# Reading an Interface One Substitution at a Time: A Minibinder Against Archease

The target is archease from Bradyrhizobium, possibly one domain of it. Archeases are best known as helpers of the RNA ligase RtcB.

Target sequence: MRAPPAARGAGFAGFEILEHPADAKLRARGATLEELFAHAAEGLMSYLFGGATPQAQPGQTETIRIDAPDLEALLVDWLSELLYRATAEHRAYVDFRIIEICEHKLIASARTVSSEAIDDIKAITHHELSIRRQNGGWEASIVFDI

The binder is an 84-residue minibinder.

Starting design: DEDRERLREAYRRASEEFHEAMRAIRDGRSPELAEEVLRRFEEYVERFAERYGDEEQRGWFRRLLRRFRRQLLYFLERNRRRRQ

Predicted structure:
Amino acid sequence: MRAPPAARGAGFAGFEILEHPADAKLRARGATLEELFAHAAEGLMSYLFGGATPQAQPGQTETIRIDAPDLEALLVDWLSELLYRATAEHRAYVDFRIIEICEHKLIASARTVSSEAIDDIKAITHHELSIRRQNGGWEASIVFDI
Amino acid sequence: DEDRERLREAYRRASEEFHEAMRAIRDGRSPELAEEVLRRFEEYVERFAERYGDEEQRGWFRRLLRRFRRQLLYFLERNRRRRQ
Repeated sequence: MRAPPAARGAGFAGFEILEHPADAKLRARGATLEELFAHAAEGLMSYLFGGATPQAQPGQTETIRIDAPDLEALLVDWLSELLYRATAEHRAYVDFRIIEICEHKLIASARTVSSEAIDDIKAITHHELSIRRQNGGWEASIVFDI
Repeated sequence: DEDRERLREAYRRASEEFHEAMRAIRDGRSPELAEEVLRRFEEYVERFAERYGDEEQRGWFRRLLRRFRRQLLYFLERNRRRRQ
């Protein structure tokens, strides 16, 4: 092995996109569930814009509400809603703040950015989905169907 | 408890089955297959929610179905534009 992967895979700053056969895998971490879900959303936005955070001037602050039967479904539905808005409505988001989260409910705010996302994610999936306590915080893994 | 676990499983299964149906549509199957699949999922989810859910939990399934319909309509419209 000539050079180690970029520190993203080992020295993680809230999320990382992992190599996965025929798919993409997001791994996210946070000290709290709020941080975990915010970092997962940032990871999705980063993926949709080719590894970069959208740089256009942020627009209005929006409130996004998701409910689901458990934390795993909540994560899938959170990212699925964001994916739909980015691809179908051309609304990307920055500055995620999770206002409230429990295992069946999420309320978030974020600022809109009008952008053209790369439309190659077909679905956010339950495949290999995990959310667990790790190292005094939270870690999640989730697969995007490309 | 058992009812909560059944509800979570039903929700997860509905999501997975919809994803598989959308994959089939993306693989070139006709739009009328998509409408039939969605109709079957609506019936399945409504039956499960009525059997096992309180009003809040039925809300979860109604919103899930609304997201499914929205996604299906987006995909069909996107495909229509690509034919232009």

Structures and outcomes alike are computed, not measured: each effect on binding is a prediction, read from a modelled interface.

The starting design lays two helices, the first and the third, across the target. On helix 1, Arg8 and Tyr11 sit over the target's Pro69, with Tyr11 also hydrogen-bonding to its Asp77. Further along, Arg12 and Glu16 rest on the target's His126, and His19 and Arg26 approach its Asp145. On helix 3, Trp60 covers the target's Asp67, Ala68, Pro69 and His104. Arg63, Arg67, Arg70 and Arg78 form salt bridges with the target's Asp67, Asp77, Glu81 and Asp119, in that order, while Tyr74 packs against its Thr87 and Ala88. This is the first working design.

## 1. p.Ala24Arg/p.Trp60His

Ala24, on helix 1, has no steady contact with the target. Trp60, on helix 3, covers the target's Asp67, Ala68, Pro69 and His104.

The variant is predicted to bind worse, so the working design stands. His60 gains a hydrogen bond to the target's Asp67 but loses His104, and the binder's Arg8 lets go of Pro69. Arg24 finds no steady partner. A likely reason is that histidine, being smaller than tryptophan, covers less of the surface.

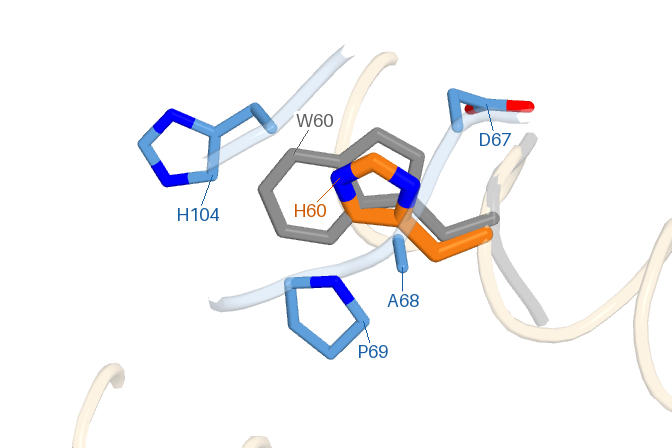
p.Trp60His, with the old side chain in gray, the new one in orange and the target's Asp67, Ala68, Pro69 and His104 in blue. These views use one predicted model apiece and draw its polar contacts as dashes; the text goes by what most predictions agree on, which may be fewer bonds.

## 2. p.Trp60His/p.Tyr74Leu

The same Trp60 substitution now comes with one at Tyr74, further along helix 3. Tyr74 packs on the target's Thr87 and Ala88 and hydrogen-bonds to its Asp119.

This variant is predicted to destabilize the complex strongly, and the working design is kept. The model offers no trustworthy placement for the binder, so the new contacts cannot be read. Both substitutions remove aromatic surface, and leucine cannot replace the tyrosine's hydrogen bond; either loss may contribute.

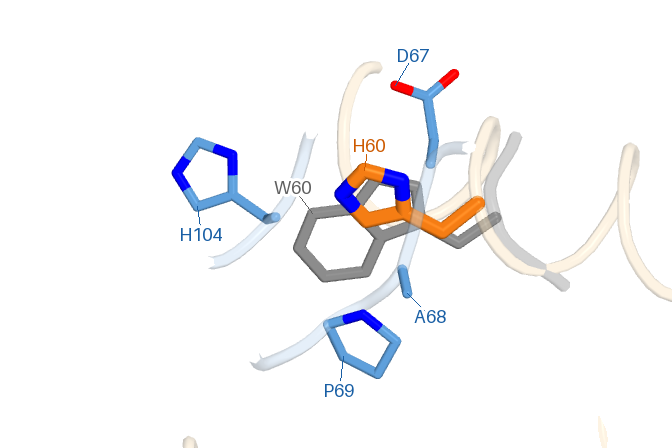
p.Trp60His, drawn with the target's Asp67, Ala68, Pro69 and His104.

## 3. p.Trp60His/p.Gln71Ile

Trp60 is again replaced, this time alongside Gln71, a helix 3 residue that only grazes the target's Tyr84.

In silico, the variant underperforms the working design by a wide margin and is set aside. Ile71 does pack on Tyr84, but His60 keeps only Asp67 and Ala68. The whole binder shifts: Arg8 loses Pro69, and Arg26 trades its salt bridge with the target's Asp145 for a hydrogen bond to the backbone of Ile121. One greasy contact probably does not repay the lost aromatic and charged ones.

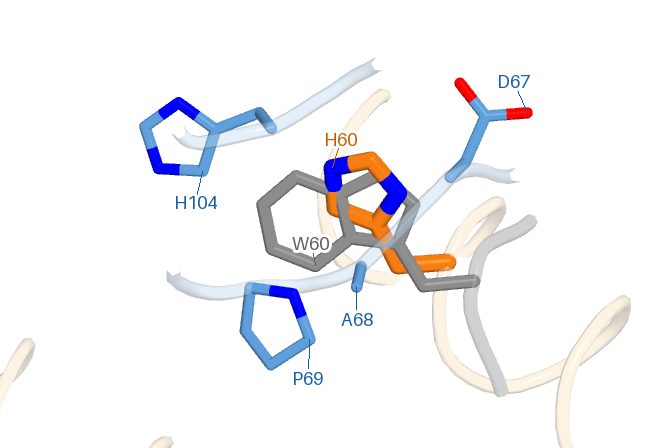
p.Trp60His, drawn with the target's Asp67, Ala68, Pro69 and His104.

## 4. p.Glu56Lys/p.Arg70Tyr

Glu56, on helix 3, makes no steady contact. Arg70, on the same helix, forms a salt bridge with the target's Glu81 and packs on its Tyr84.

The predicted effect is strongly negative, and the working design is unchanged. No reliable pose emerges, so there are no new contacts to interpret. Tyrosine carries no positive charge to pair with Glu81, which may matter here, though the change at Glu56 cannot be excluded.

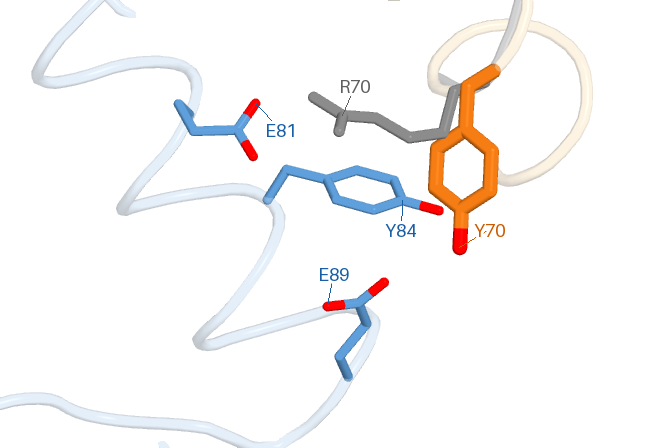
p.Arg70Tyr, with the variant laid onto the earlier design's pose and the target's Glu81, Tyr84 and Glu89 drawn.

## 5. p.Tyr11Arg/p.Arg23Lys

Both positions are on helix 1. Tyr11 packs on the target's Pro69 and Ala73 and hydrogen-bonds to its Asp77; Arg23 lightly touches its Asp145.

The variant is predicted to bind far worse, and the working design remains. Arg11 forms a salt bridge with the target's Asp70 and packs on His126, while Lys23 touches Asp145 as lightly as before. The binder shifts, bringing Ser15 onto His126 and Met22 onto Lys122, but Arg8 loses both Pro69 and Asp70. The new salt bridge seemingly fails to make up for the lost aromatic ring.

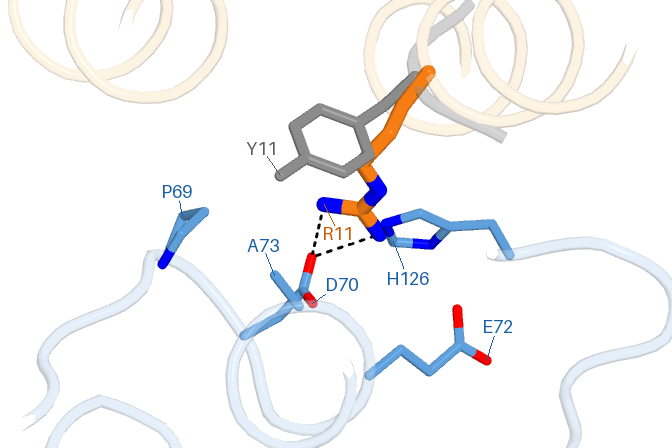
p.Tyr11Arg, with the old binder laid onto the new pose and the target's Pro69, Asp70, Glu72, Ala73 and His126 drawn.

## 6. p.Arg26Thr/p.Arg78Tyr

Arg26, near the end of helix 1, forms a salt bridge with the target's Asp145 but also lies close to Lys122, which has the same charge. Arg78, on helix 3, pairs with the target's Asp119.

The predicted effect is essentially neutral, and the working design is retained. Neither Thr26 nor Tyr78 makes a steady contact. Losing two salt bridges at so little cost suggests that relief from the Arg26–Lys122 repulsion may offset part of the loss.

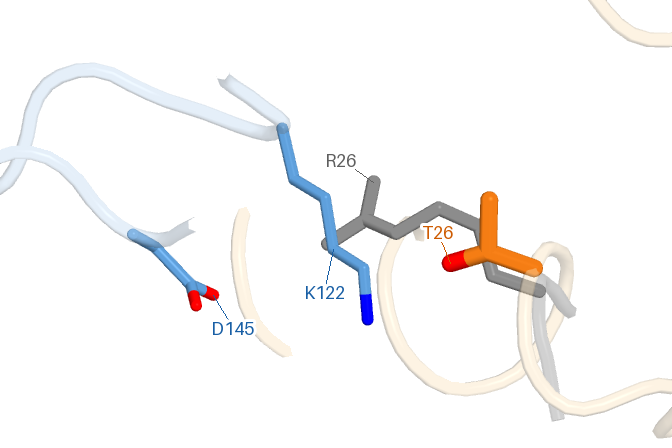
p.Arg26Thr, drawn with the target's Lys122 and Asp145.

## 7. p.Tyr11Glu/p.Arg78Ala

Tyr11, with its packing on Pro69 and Ala73 and its hydrogen bond to Asp77 of the target, is exchanged for an acid. Arg78 gives up its salt bridge with the target's Asp119.

The variant underperforms in silico, and the working design stays. The binder adopts a different pose in which neither new residue has a steady contact. A negative charge at position 11 is a poor match for the target's nearby Asp70 and Asp77, a plausible cause of the change.

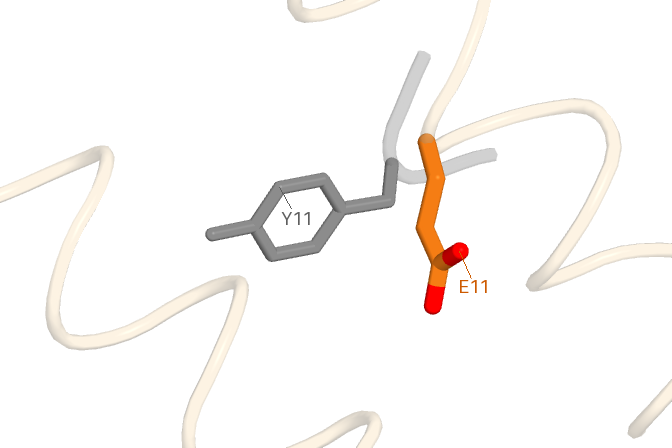
p.Tyr11Glu, with the old binder laid onto the new pose; no target residue is close enough to be drawn.

## 8. p.Tyr11Phe/p.Arg70Phe

Here Tyr11 keeps its ring but loses its hydroxyl, and with it the means to hydrogen-bond to the target's Asp77. Arg70, which pairs with Glu81 and packs on Tyr84, also becomes phenylalanine.

A large destabilization is predicted, and the working design is not replaced. The modelled pose is too uncertain to assign contacts. Both substitutions remove a polar partner for a target acid, and this variant cannot say which loss weighs more.

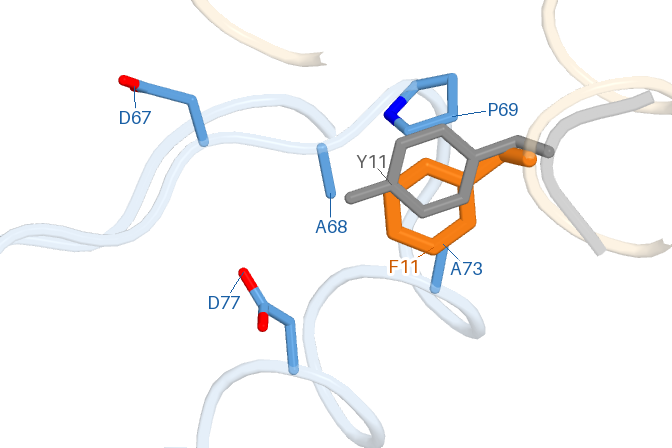
p.Tyr11Phe, drawn with the target's Asp67, Ala68, Pro69, Ala73 and Asp77.

## 9. p.Arg8Trp/p.Arg63Lys

Arg8, on helix 1, packs on the target's Pro69 and Asp70. Arg63, on helix 3, packs on Asp67 and forms a salt bridge with it.

The variant is predicted to bind much worse, leaving the working design in place. Again the model settles on no dependable pose. Trp8 brings bulk but no positive charge to an acidic neighborhood, a possible factor; Lys63 keeps its charge, so its part is harder to judge.

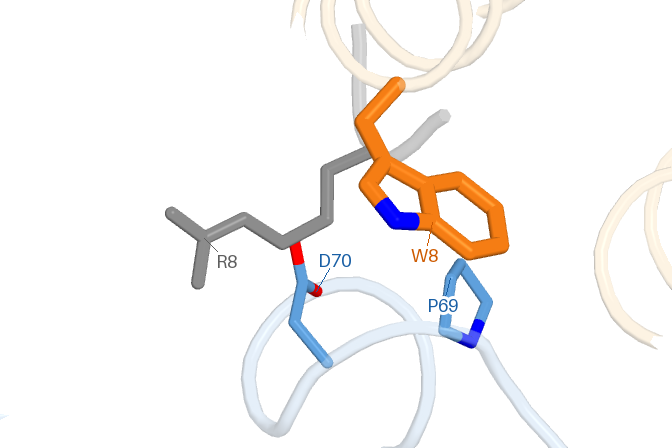
p.Arg8Trp, drawn with the target's Pro69 and Asp70.

## 10. p.Arg8Lys/p.Tyr74Leu

Arg8, over the target's Pro69 and Asp70, receives a milder substitution. Tyr74 again becomes leucine, putting at stake its packing on Thr87 and Ala88 and its hydrogen bond to Asp119.

The predicted effect is negative, and the working design holds. Lys8 keeps both contacts and adds a salt bridge with the target's Glu103, whereas Leu74 retains only Ala88. The contacts therefore point toward position 74, where leucine lacks the ring and hydroxyl, but the pairing leaves this unproven.

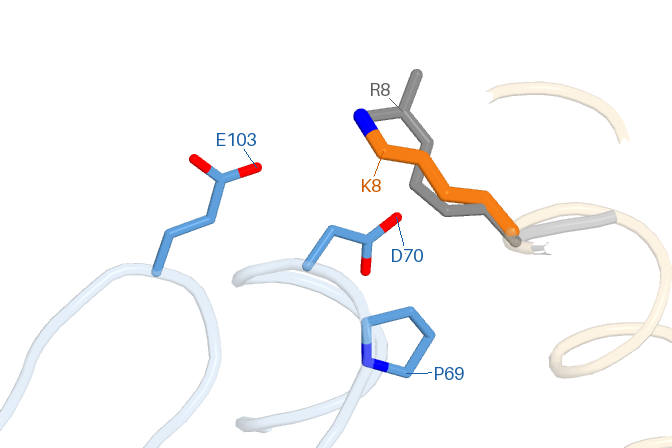
p.Arg8Lys, drawn with the target's Pro69, Asp70 and Glu103.

## 11. p.His19Asn/p.Phe75Trp

His19, on helix 1, packs on the target's Ala123 and Thr125 and hydrogen-bonds to its Asp145. Phe75, on helix 3, has no steady contact.

This variant is predicted to stabilize the complex and becomes the new working design. Oddly, the substituted residues do little: Asn19 only brushes Ala123 and Thr125, and Trp75 only brushes Lys122. Elsewhere, the binder's Asp27 gains a salt bridge with Lys122. That pairing of opposite charges may help, but the contacts do not fully explain the gain.

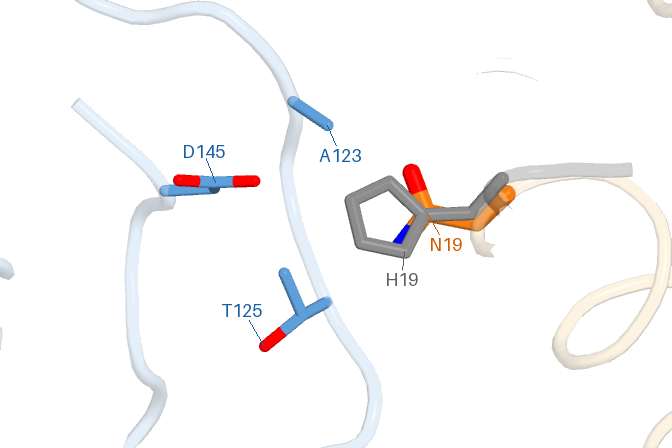
p.His19Asn, drawn with the target's Ala123, Thr125 and Asp145.

## 12. p.Tyr11Trp/p.Arg23His

In the new working design, Tyr11 still packs on the target's Pro69 and Ala73 and bonds to Asp77, while Arg23 now forms a salt bridge with Asp145.

The variant is predicted to bind far worse and is not carried forward. Trp11 keeps the hydrogen bond to Asp77 and spreads over Asp67, Ala68 and Pro69, but loses Ala73. His23 hydrogen-bonds to Asp145 and packs on Lys122. Nearby, Glu16 leaves His126 and Arg63 no longer packs on Asp67. The larger ring at position 11 perhaps crowds its neighbors.

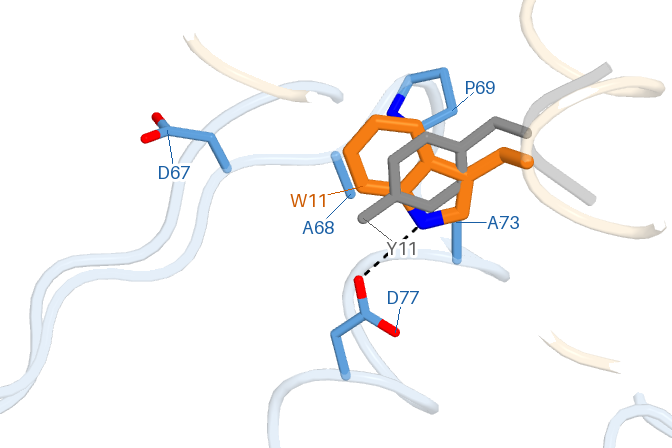
p.Tyr11Trp, drawn with the target's Asp67, Ala68, Pro69, Ala73 and Asp77.

## 13. p.Arg8Lys/p.Arg70Pro

Arg8 now pairs with the target's Asp70 as well as packing on it and Pro69. Arg70 holds its salt bridge with Glu81 and its packing on Tyr84.

In silico, the variant falls far short of the working design, which continues. Lys8 retains the packing but not the salt bridge; Pro70 still touches Tyr84 but cannot pair with Glu81. Proline also tends to disrupt helices, a likely additional burden in the middle of helix 3.

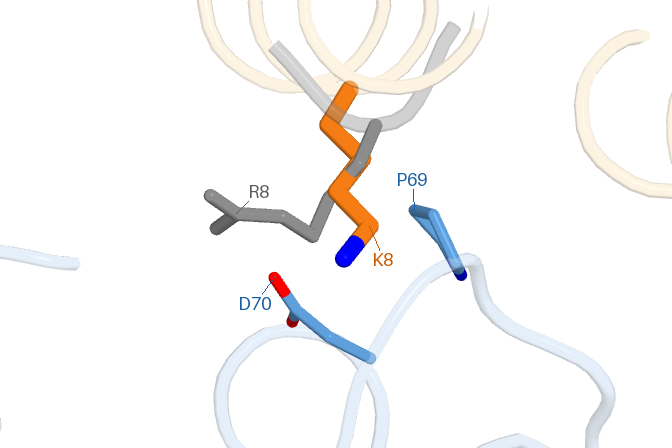
p.Arg8Lys, drawn with the target's Pro69 and Asp70.

## 14. p.Arg8Gly/p.Gln71Phe

Arg8, with its salt bridge to the target's Asp70, is cut back to glycine. Gln71, which merely grazes Ser80, becomes a large aromatic residue.

The variant is predicted to bind worse, and the working design persists. Phe71 packs on the target's Leu83, Tyr84 and Thr87, and Tyr74 gains a hydrogen bond to the backbone of Thr87. Gly8, however, hardly reaches Pro69 or Asp70. With no side chain or charge at position 8, the acidic edge probably goes unanswered.

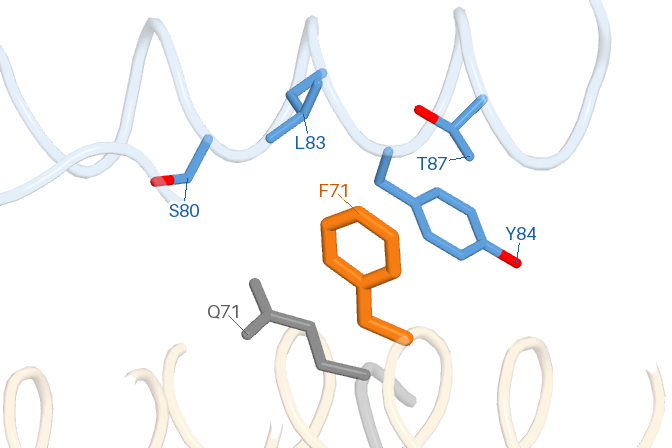
p.Gln71Phe, drawn with the target's Ser80, Leu83, Tyr84 and Thr87.

## 15. p.Arg12Tyr/p.Arg63Gln

Arg12, on helix 1, lightly touches the target's His126. Arg63 packs on and pairs with Asp67.

The predicted effect is negative, so the working design is kept. Tyr12 looks busy, packing on the target's Asp70, Ala73 and His126 and hydrogen-bonding to Asp70 and the backbone of Ala73. Gln63 bonds to the backbone of Arg65 and Asp67 and packs on Ile66, but being neutral it forms no salt bridge. That missing charge may outweigh the added contacts.

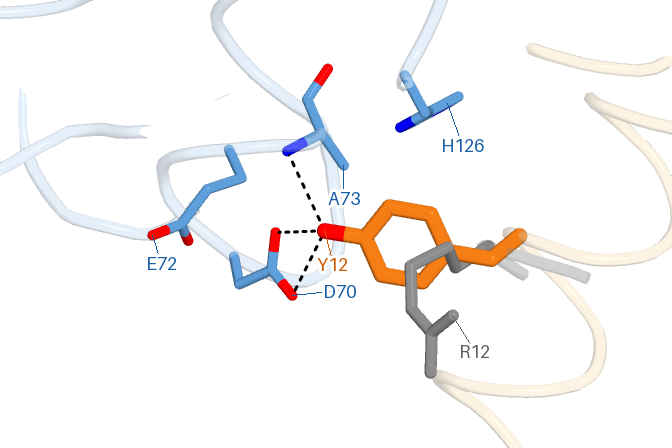
p.Arg12Tyr, drawn with the target's Asp70, Glu72, Ala73 and His126.

## 16. p.Arg23Lys/p.Arg26Met

Arg23 forms a salt bridge with the target's Asp145, and Arg26 packs on Lys122.

The variant outperforms the working design in silico and replaces it. Lys23 preserves the salt bridge, and Met26 still packs on Lys122. Arg8 gains a salt bridge with Glu103, Asn19 packs on Ala123, and Tyr74 bonds to the backbone of Thr87, although Arg78 loses Asp119. Methionine plausibly suits this spot because it offers length without a positive charge facing Lys122.

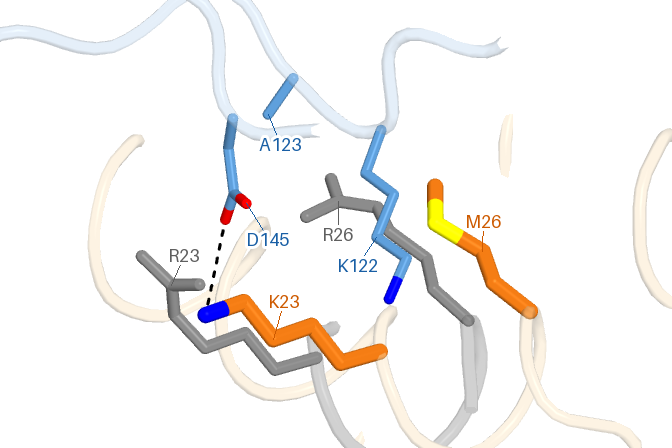
p.Arg26Met and p.Arg23Lys, drawn with the target's Lys122, Ala123 and Asp145.

## The final design

This last variant is the best overall. It carries p.His19Asn, p.Arg23Lys, p.Arg26Met and p.Phe75Trp, and is predicted to bind far better than the starting design, with a confidently modelled interface.

Final design: DEDRERLREAYRRASEEFNEAMKAIMDGRSPELAEEVLRRFEEYVERFAERYGDEEQRGWFRRLLRRFRRQLLYWLERNRRRRQ

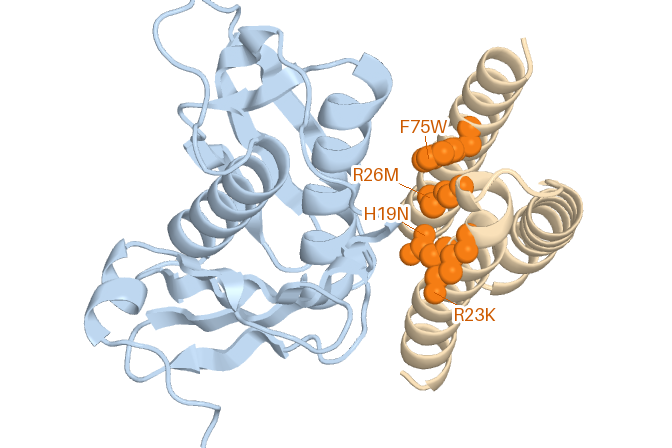
The whole final complex, with the target in pale blue, the binder in pale orange and the side chains that differ from the start as orange spheres.

## What this target wants from a binder

The predictions favor positive side chains against the target's acids. Arg63 faces Asp67, Arg67 faces Asp77 and Arg70 faces Glu81. Every variant that replaces Arg63 or Arg70 is predicted to do worse, though always with a second substitution; Arg67 is never tested. Arg8 meets Pro69, Asp70 and Glu103. Lysine can make similar contacts there, but appears only in losing pairs. At position 23, either arginine or lysine can pair with Asp145.

Between these charges, the predictions favor aromatic residues: Trp60 over Asp67 to Pro69 and His104, Tyr11 between Pro69 and Asp77, and Tyr74 near Tyr84 and Ala88. No replacement tried at these positions comes out ahead, again with the caveat of paired changes.

Around Lys122 the preference reverses. Asp27 offers it an opposite charge, and Met26 packs on it without repulsion. The salt bridge from Arg78 to Asp119 seems dispensable, since the final design lacks it.

What to avoid, then, is an acid at position 11, the loss of charge at positions 63 and 70, and proline within helix 3. New contacts at positions 12 and 71 do not rescue variants that give up an arginine elsewhere, so a busier interface is not necessarily a better one.